# Side-chain changes in a minibinder against leghemoglobin 3

The target was leghemoglobin 3 from Pentapetalae.

Target sequence: MVAFTEKQDALVSSSFEAFKANIPQYSVVFYTSILEKAPAAKDLFSFLANGVDPTNPKLTGHAEKLFALVRDSAGQLKASGTVVADAALGSVHAQKAVTDPQFVVVKEALLKTIKAAVGDKWSDELSRAWEVAYDELAAAIKKA

Starting minibinder sequence: SREEMIMAKMAYAKRMIRMLKRELKAGGLGRFERKEKEILLFLMKLKYAILSRDLAEERRRNQ

All structures and binding outcomes described here were computed predictions, not measurements.

## Trial 1. Positions 40 and 53

Against the starting design, L to V at position 40 with R to Y at position 53 sharply lowered predicted affinity. Binder L40 had grazed target I141, and binder R53 had hydrogen-bonded to the backbone of target K37. The variant could not be placed reliably. Losing that bond may have mattered, but neither change was tested alone. The starting design remained the reference, meaning the best design so far and the basis of the next trial.

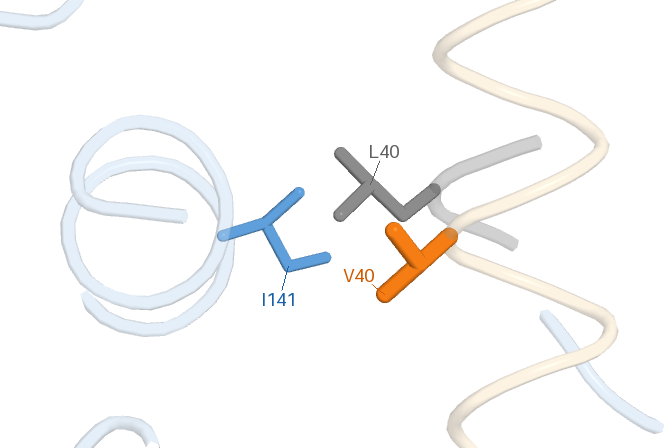
L to V at position 40 near target I141, with the old side chain gray, the new one orange and target residues blue. In every panel, a dashed line is a polar contact in that particular model; the text counts only contacts that most of the models share.

## Trial 2. Position 35

K to E at position 35 on the binder left predicted binding about level with the reference. The lysine had brushed target L69; the glutamate lay against target K65, while binder E36 settled against target L69. Reversing the charge beside a target lysine brought no clear benefit and was not kept.

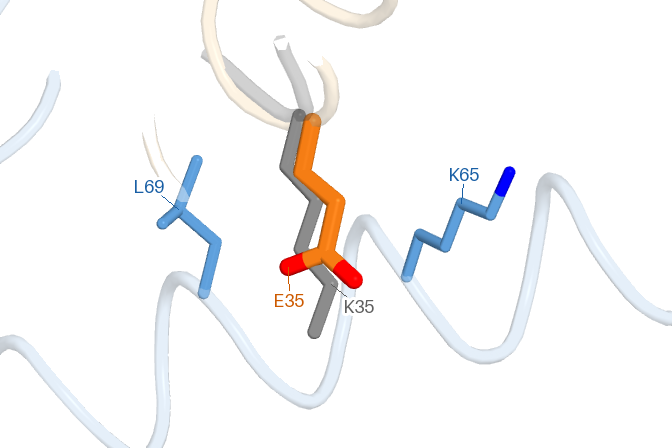
K to E at position 35, with target K65 and L69.

## Trial 3. Positions 36 and 49

The changes were E to H at position 36 and A to L at position 49, and predicted binding worsened. Binder E36 had only skimmed target L69, whereas binder A49 had nestled against target A40 and A41. Leucine may have crowded that close approach, although the discarded pair gave no dependable structure to show it.

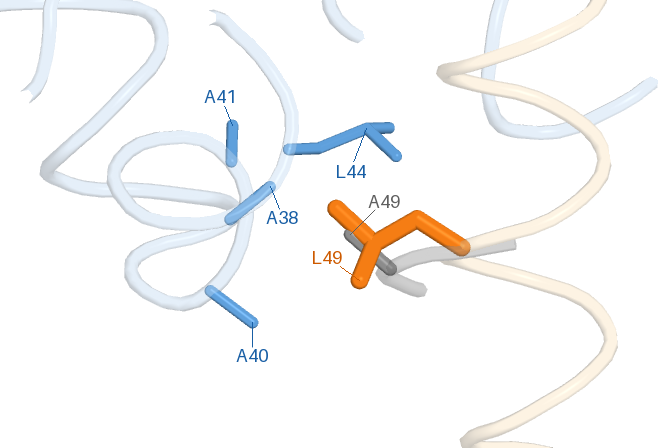
A to L at position 49, with target A38, A40, A41 and L44.

## Trial 4. Position 32

Relative to the reference, F to I at position 32 kept predicted affinity near baseline. The phenylalanine had made no lasting contact, and isoleucine only just reached target D86. The position appeared peripheral in this design, and phenylalanine stayed.

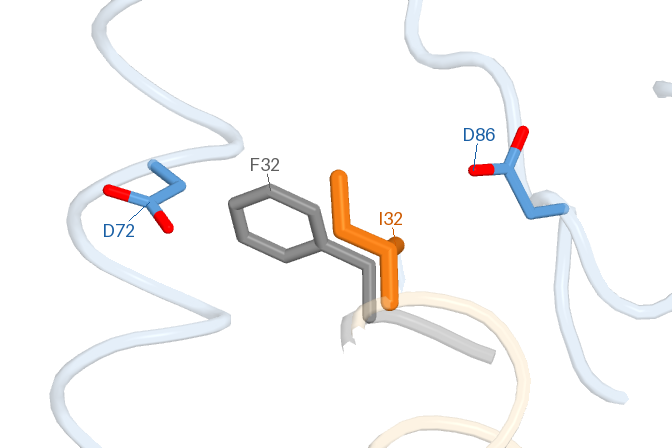
F to I at position 32, with target D72 and D86.

## Trial 5. Positions 42 and 46

F to Q at position 42 and L to S at position 46 took predicted binding far below the reference. Binder F42 had sat among target Y31, F45, H62 and V106, and binder L46 against target I34, Q102 and V105. No convincing complex emerged, and both changes were dropped. Polar replacements probably suited this largely nonpolar surface poorly.

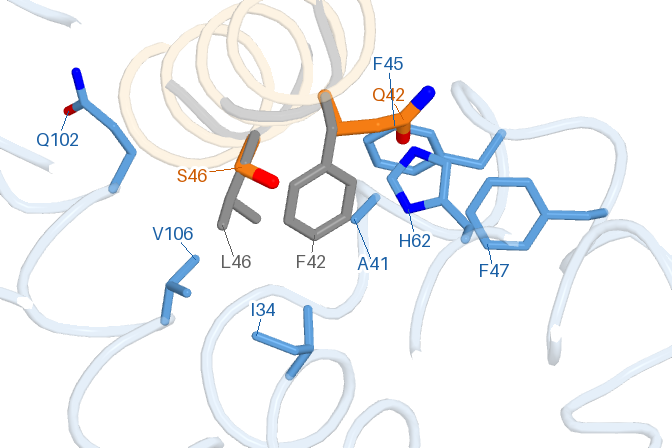
F to Q at position 42 and L to S at position 46, overlaid on the reference pose, with target I34, A41, F45, F47, H62, Q102 and V106.

## Trial 6. Positions 38 and 39

With E to Q at position 38 and I to W at position 39, predicted binding roughly held. Glutamine lost the salt bridge from binder E38 to target K65. Tryptophan retained the isoleucine's contacts with target L66 and L69 and reached on to V106, Y134 and I141. Broader packing may have offset the lost charge pair. Neither change was adopted.

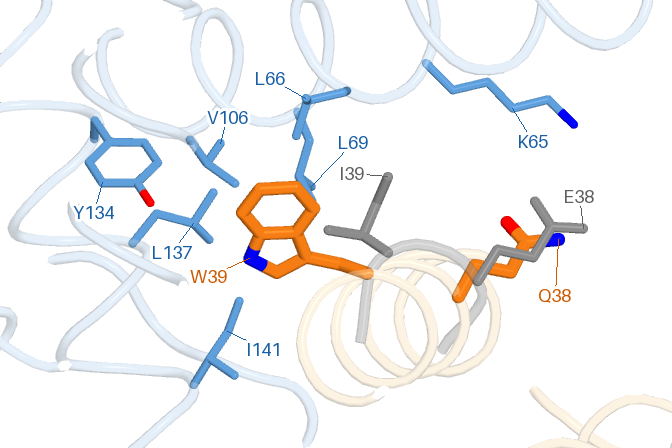
E to Q at position 38 and I to W at position 39, with target K65, L66, L69, V106, Y134, L137 and I141.

## Trial 7. Position 50

Compared with the reference, I to W at position 50 lowered predicted affinity. The isoleucine had rested on target P101 and Q102, where a broad indole ring may not have fitted. The variant's placement was uncertain, and isoleucine was retained.

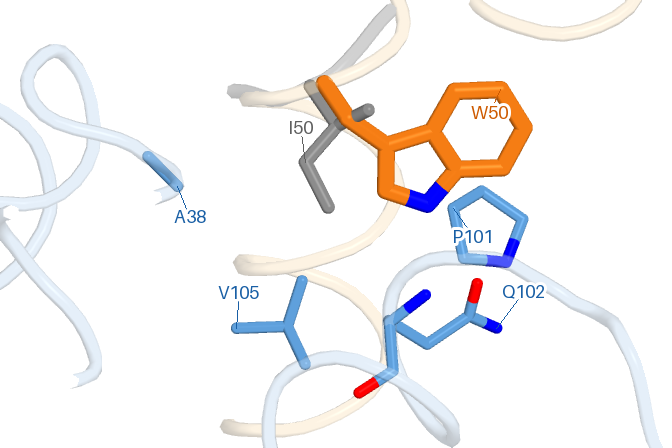
I to W at position 50, overlaid on the reference pose, with target A38, P101, Q102 and V105.

## Trial 8. Positions 32 and 47

F to I at position 32 and K to R at position 47 left predicted binding essentially flat. Neither side chain at binder position 32 engaged the target consistently. Arginine preserved the lysine's contact with target Q102 and added a hydrogen bond to it, perhaps worth little in competition with water. The reference stood.

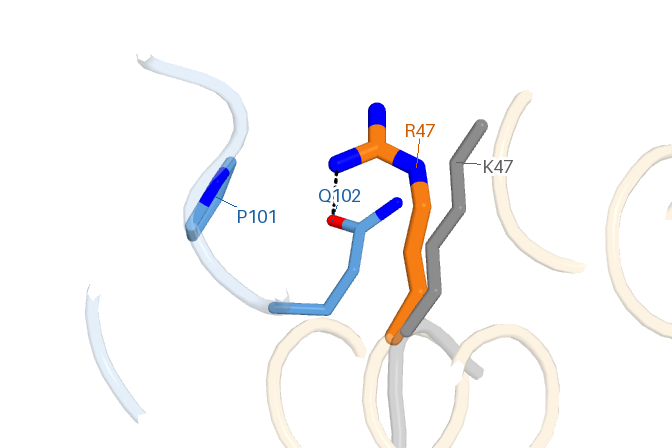
K to R at position 47, with target P101 and Q102.

## Trial 9. Position 46

The change was L to Q at position 46, and predicted binding worsened greatly. Leucine had contacted target I34, Q102 and V105; the rejected variant had no reliable bound arrangement. Since the two side chains are similar in size, the likely cost was burying a polar amide against hydrocarbon.

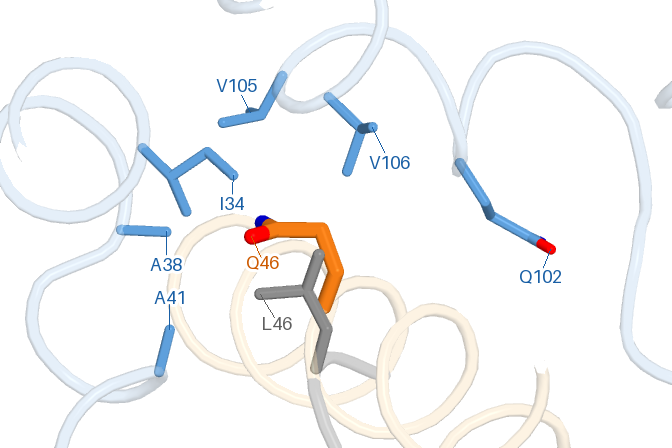
L to Q at position 46, with target I34, A38, A41, Q102, V105 and V106.

## Trial 10. Positions 44 and 50

Against the reference, M to R at position 44 with I to R at position 50 greatly reduced predicted affinity. Binder M44 had lacked a steady partner, so suspicion fell on placing a charge where binder I50 had met target P101 and Q102. Without a trustworthy structure or separate tests, however, neither discarded change could be blamed alone.

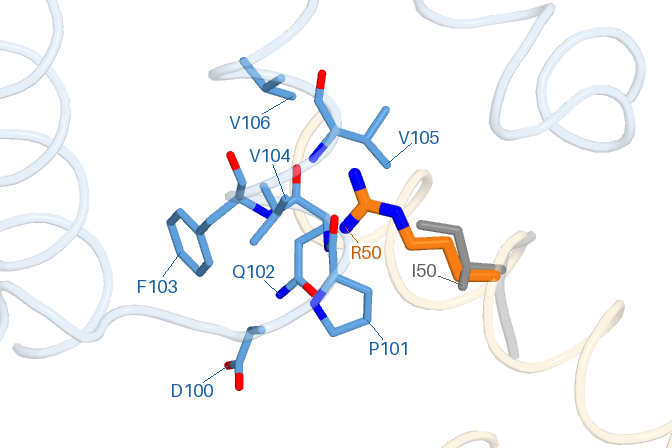
I to R at position 50, overlaid on the reference pose, with target D100 through V106.

## Trial 11. Position 42

F to V at position 42 on the binder brought predicted binding down and was not kept. The complex was poorly defined, but valine was presumably too short to span target Y31, F45, H62 and V106 as the ring had. Nonpolar character alone seemed insufficient.

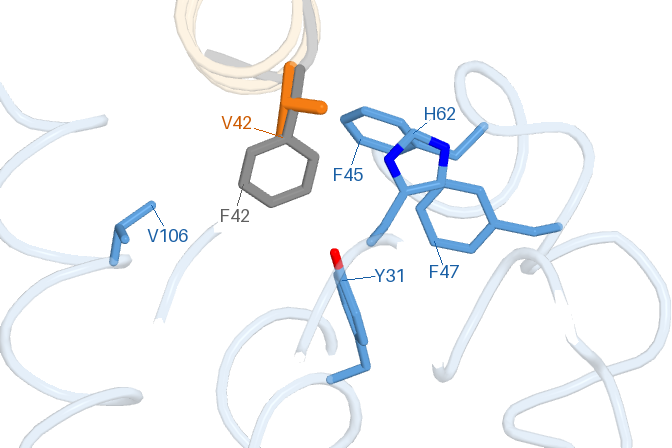
F to V at position 42, with target Y31, F45, F47, H62 and V106.

## Trial 12. Position 47

With K to N at position 47, predicted binding worsened. Lysine had lain along target Q102, whereas the asparagine variant could not be positioned with confidence. Since arginine had been tolerated, length, positive charge or both probably mattered. Lysine stayed.

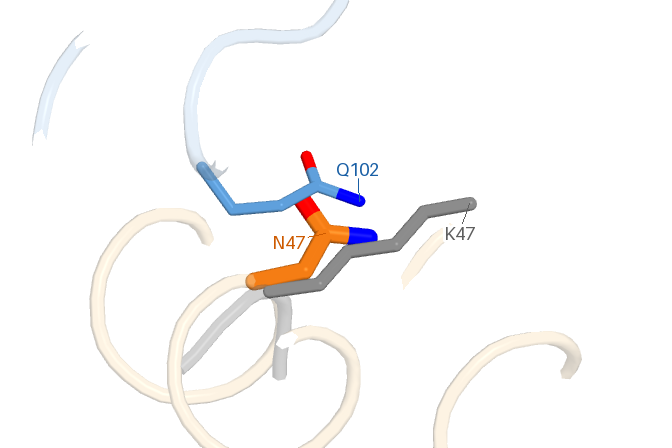
K to N at position 47, with target Q102.

## Trial 13. Position 44

Relative to the reference, M to H at position 44 lowered predicted affinity and was set aside. Neither side chain touched the target consistently, so the contacts did not explain the loss.

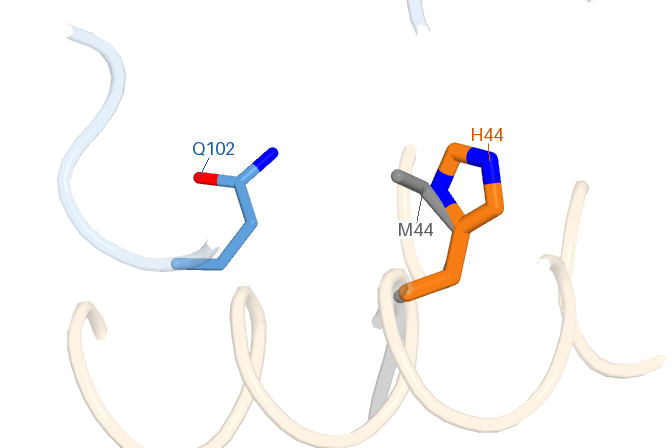
M to H at position 44, with target Q102.

## Trial 14. Positions 43 and 46

L to D at position 43 and L to Y at position 46 sent predicted binding far below the reference. Binder L43 had covered target Q102 and F103, and binder L46 had met target I34, Q102 and V105. A buried carboxylate, an oversized ring or both could have been responsible. The pair yielded no credible complex and was dropped.

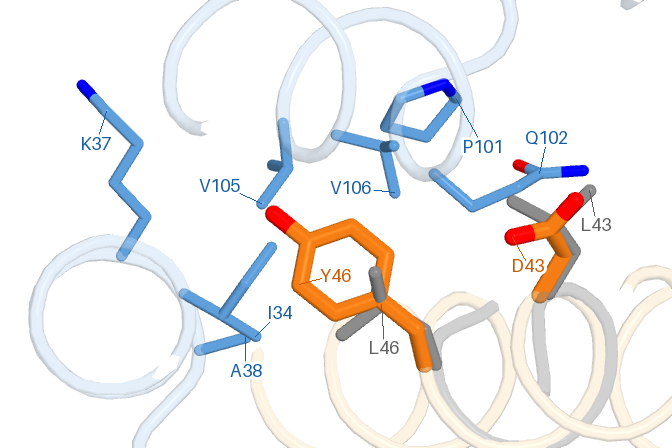
L to D at position 43 and L to Y at position 46, overlaid on the reference pose, with target I34, K37, A38, P101, Q102, V105 and V106.

## Trial 15. Position 45

The change was K to R at position 45, and predicted binding weakened. Lysine had hydrogen-bonded to the backbone of target L44 while lying against target L44 and F45. Arginine kept the charge, but its wider tip may have fitted poorly. Its placement remained uncertain, and the reference stood.

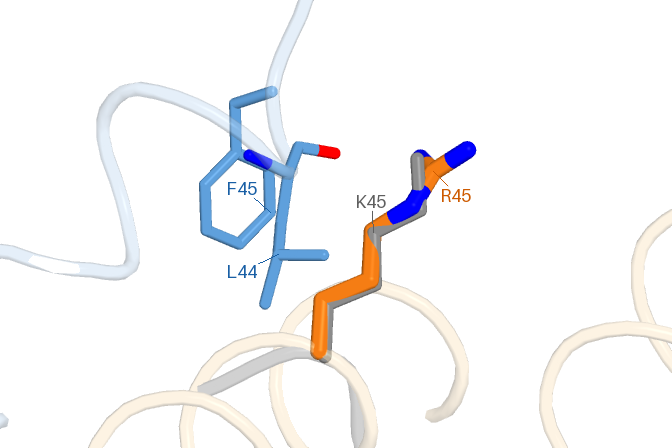
K to R at position 45, with target L44 and F45.

## Trial 16. Position 35

Compared with the reference, K to Q at position 35 left predicted affinity about the same. A glancing contact with target L69 gave way to an equally light one with target K65. Removing the positive charge apparently achieved little, and the change was not kept.

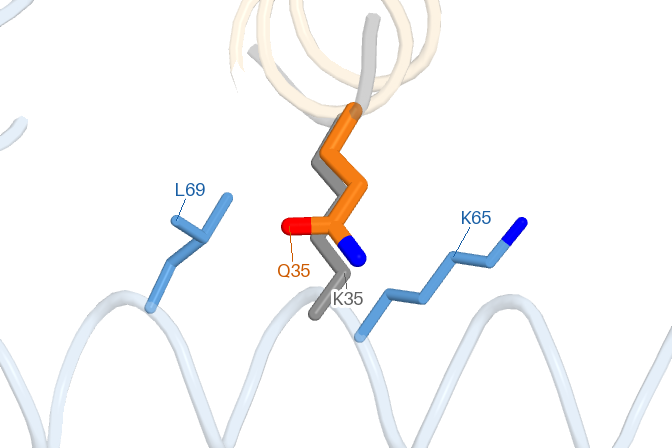
K to Q at position 35, with target K65 and L69.

## Trial 17. Position 35

K to D at position 35 on the binder lifted predicted binding above the reference. Where lysine had only brushed target L69, aspartate lay against both target K65 and L69, and binder E36 gained contact with target I141. Attraction to the target lysine may have helped, but glutamate had brought no gain, suggesting that the shorter side chain also mattered. This variant became the reference.

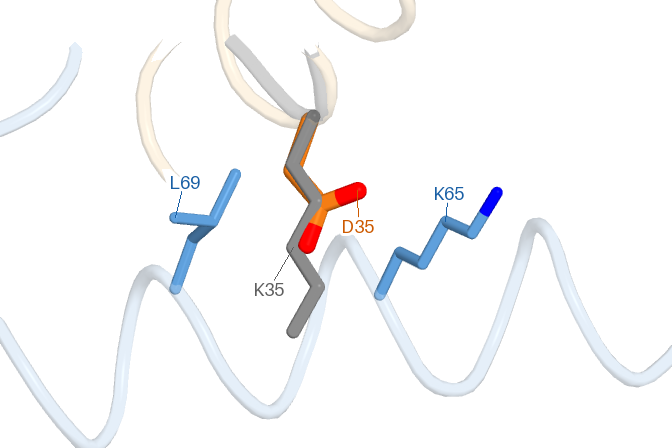
K to D at position 35, with target K65 and L69.

## Trial 18. Positions 36 and 39

The changes were E to H at position 36 and I to F at position 39, and predicted binding improved greatly over the new reference. Histidine kept the glutamate's contacts with target L69, A85 and I141. Phenylalanine kept the isoleucine's contacts with target L66, L69 and I141 and extended to V106 and L137. Binder F42 also reached target L66, while binder D35 lost its contacts with target K65 and L69.

Fuller occupation of a hydrophobic pocket, with the binder's E38 salt bridge intact, was a plausible explanation, although neither change was isolated. Both were carried forward.

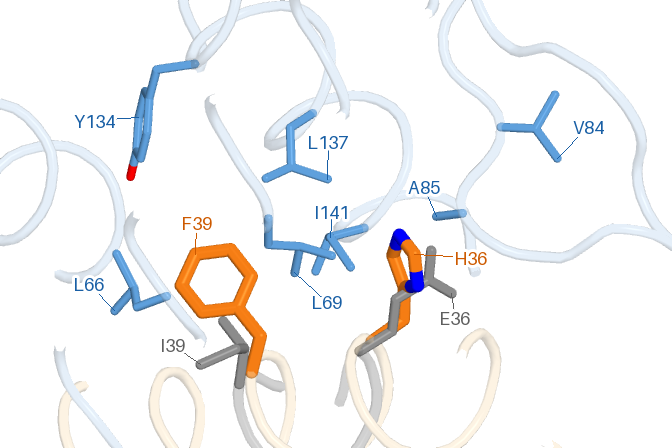
E to H at position 36 and I to F at position 39, with target L66, L69, V84, A85, Y134, L137 and I141.

## The final design and what the target favors

The best design combined K to D at position 35, E to H at position 36 and I to F at position 39, and was predicted to bind far better than the start.

Final sequence: SREEMIMAKMAYAKRMIRMLKRELKAGGLGRFERDHKEFLLFLMKLKYAILSRDLAEERRRNQ

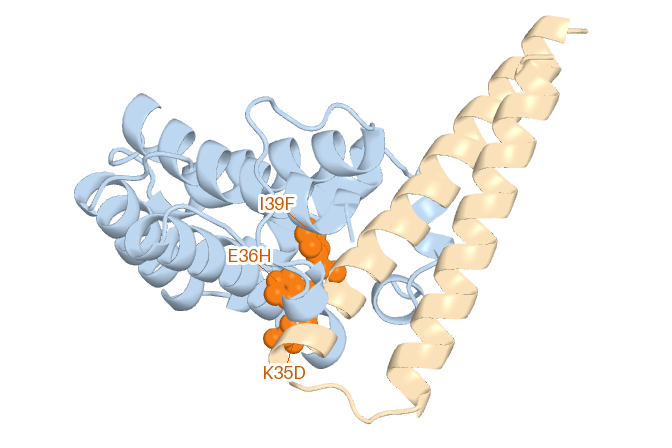
The final complex, with the target pale blue, the binder pale orange and side chains that differ from the start as orange spheres.

The predictions favored a nonpolar face on the binder's second helix: aromatic rings at 39 and 42, leucines at 43 and 46, isoleucine at 50 and a small residue at 49. Single changes supported this most directly at 42, 46 and 50. Around that face, binder E38 paired with target K65, and binder K45 and R53 bonded to the backbone of target L44 and K37, respectively. The predictions also favored a long basic residue at binder position 47, aspartate at 35 and, alongside binder F39, histidine at 36.

They argued against polar or charged residues within the nonpolar face, less bulk at 42, more at 50 and possibly 49, and even the conservative arginine at 45. They also favored keeping binder M44, despite its lack of a steady target contact.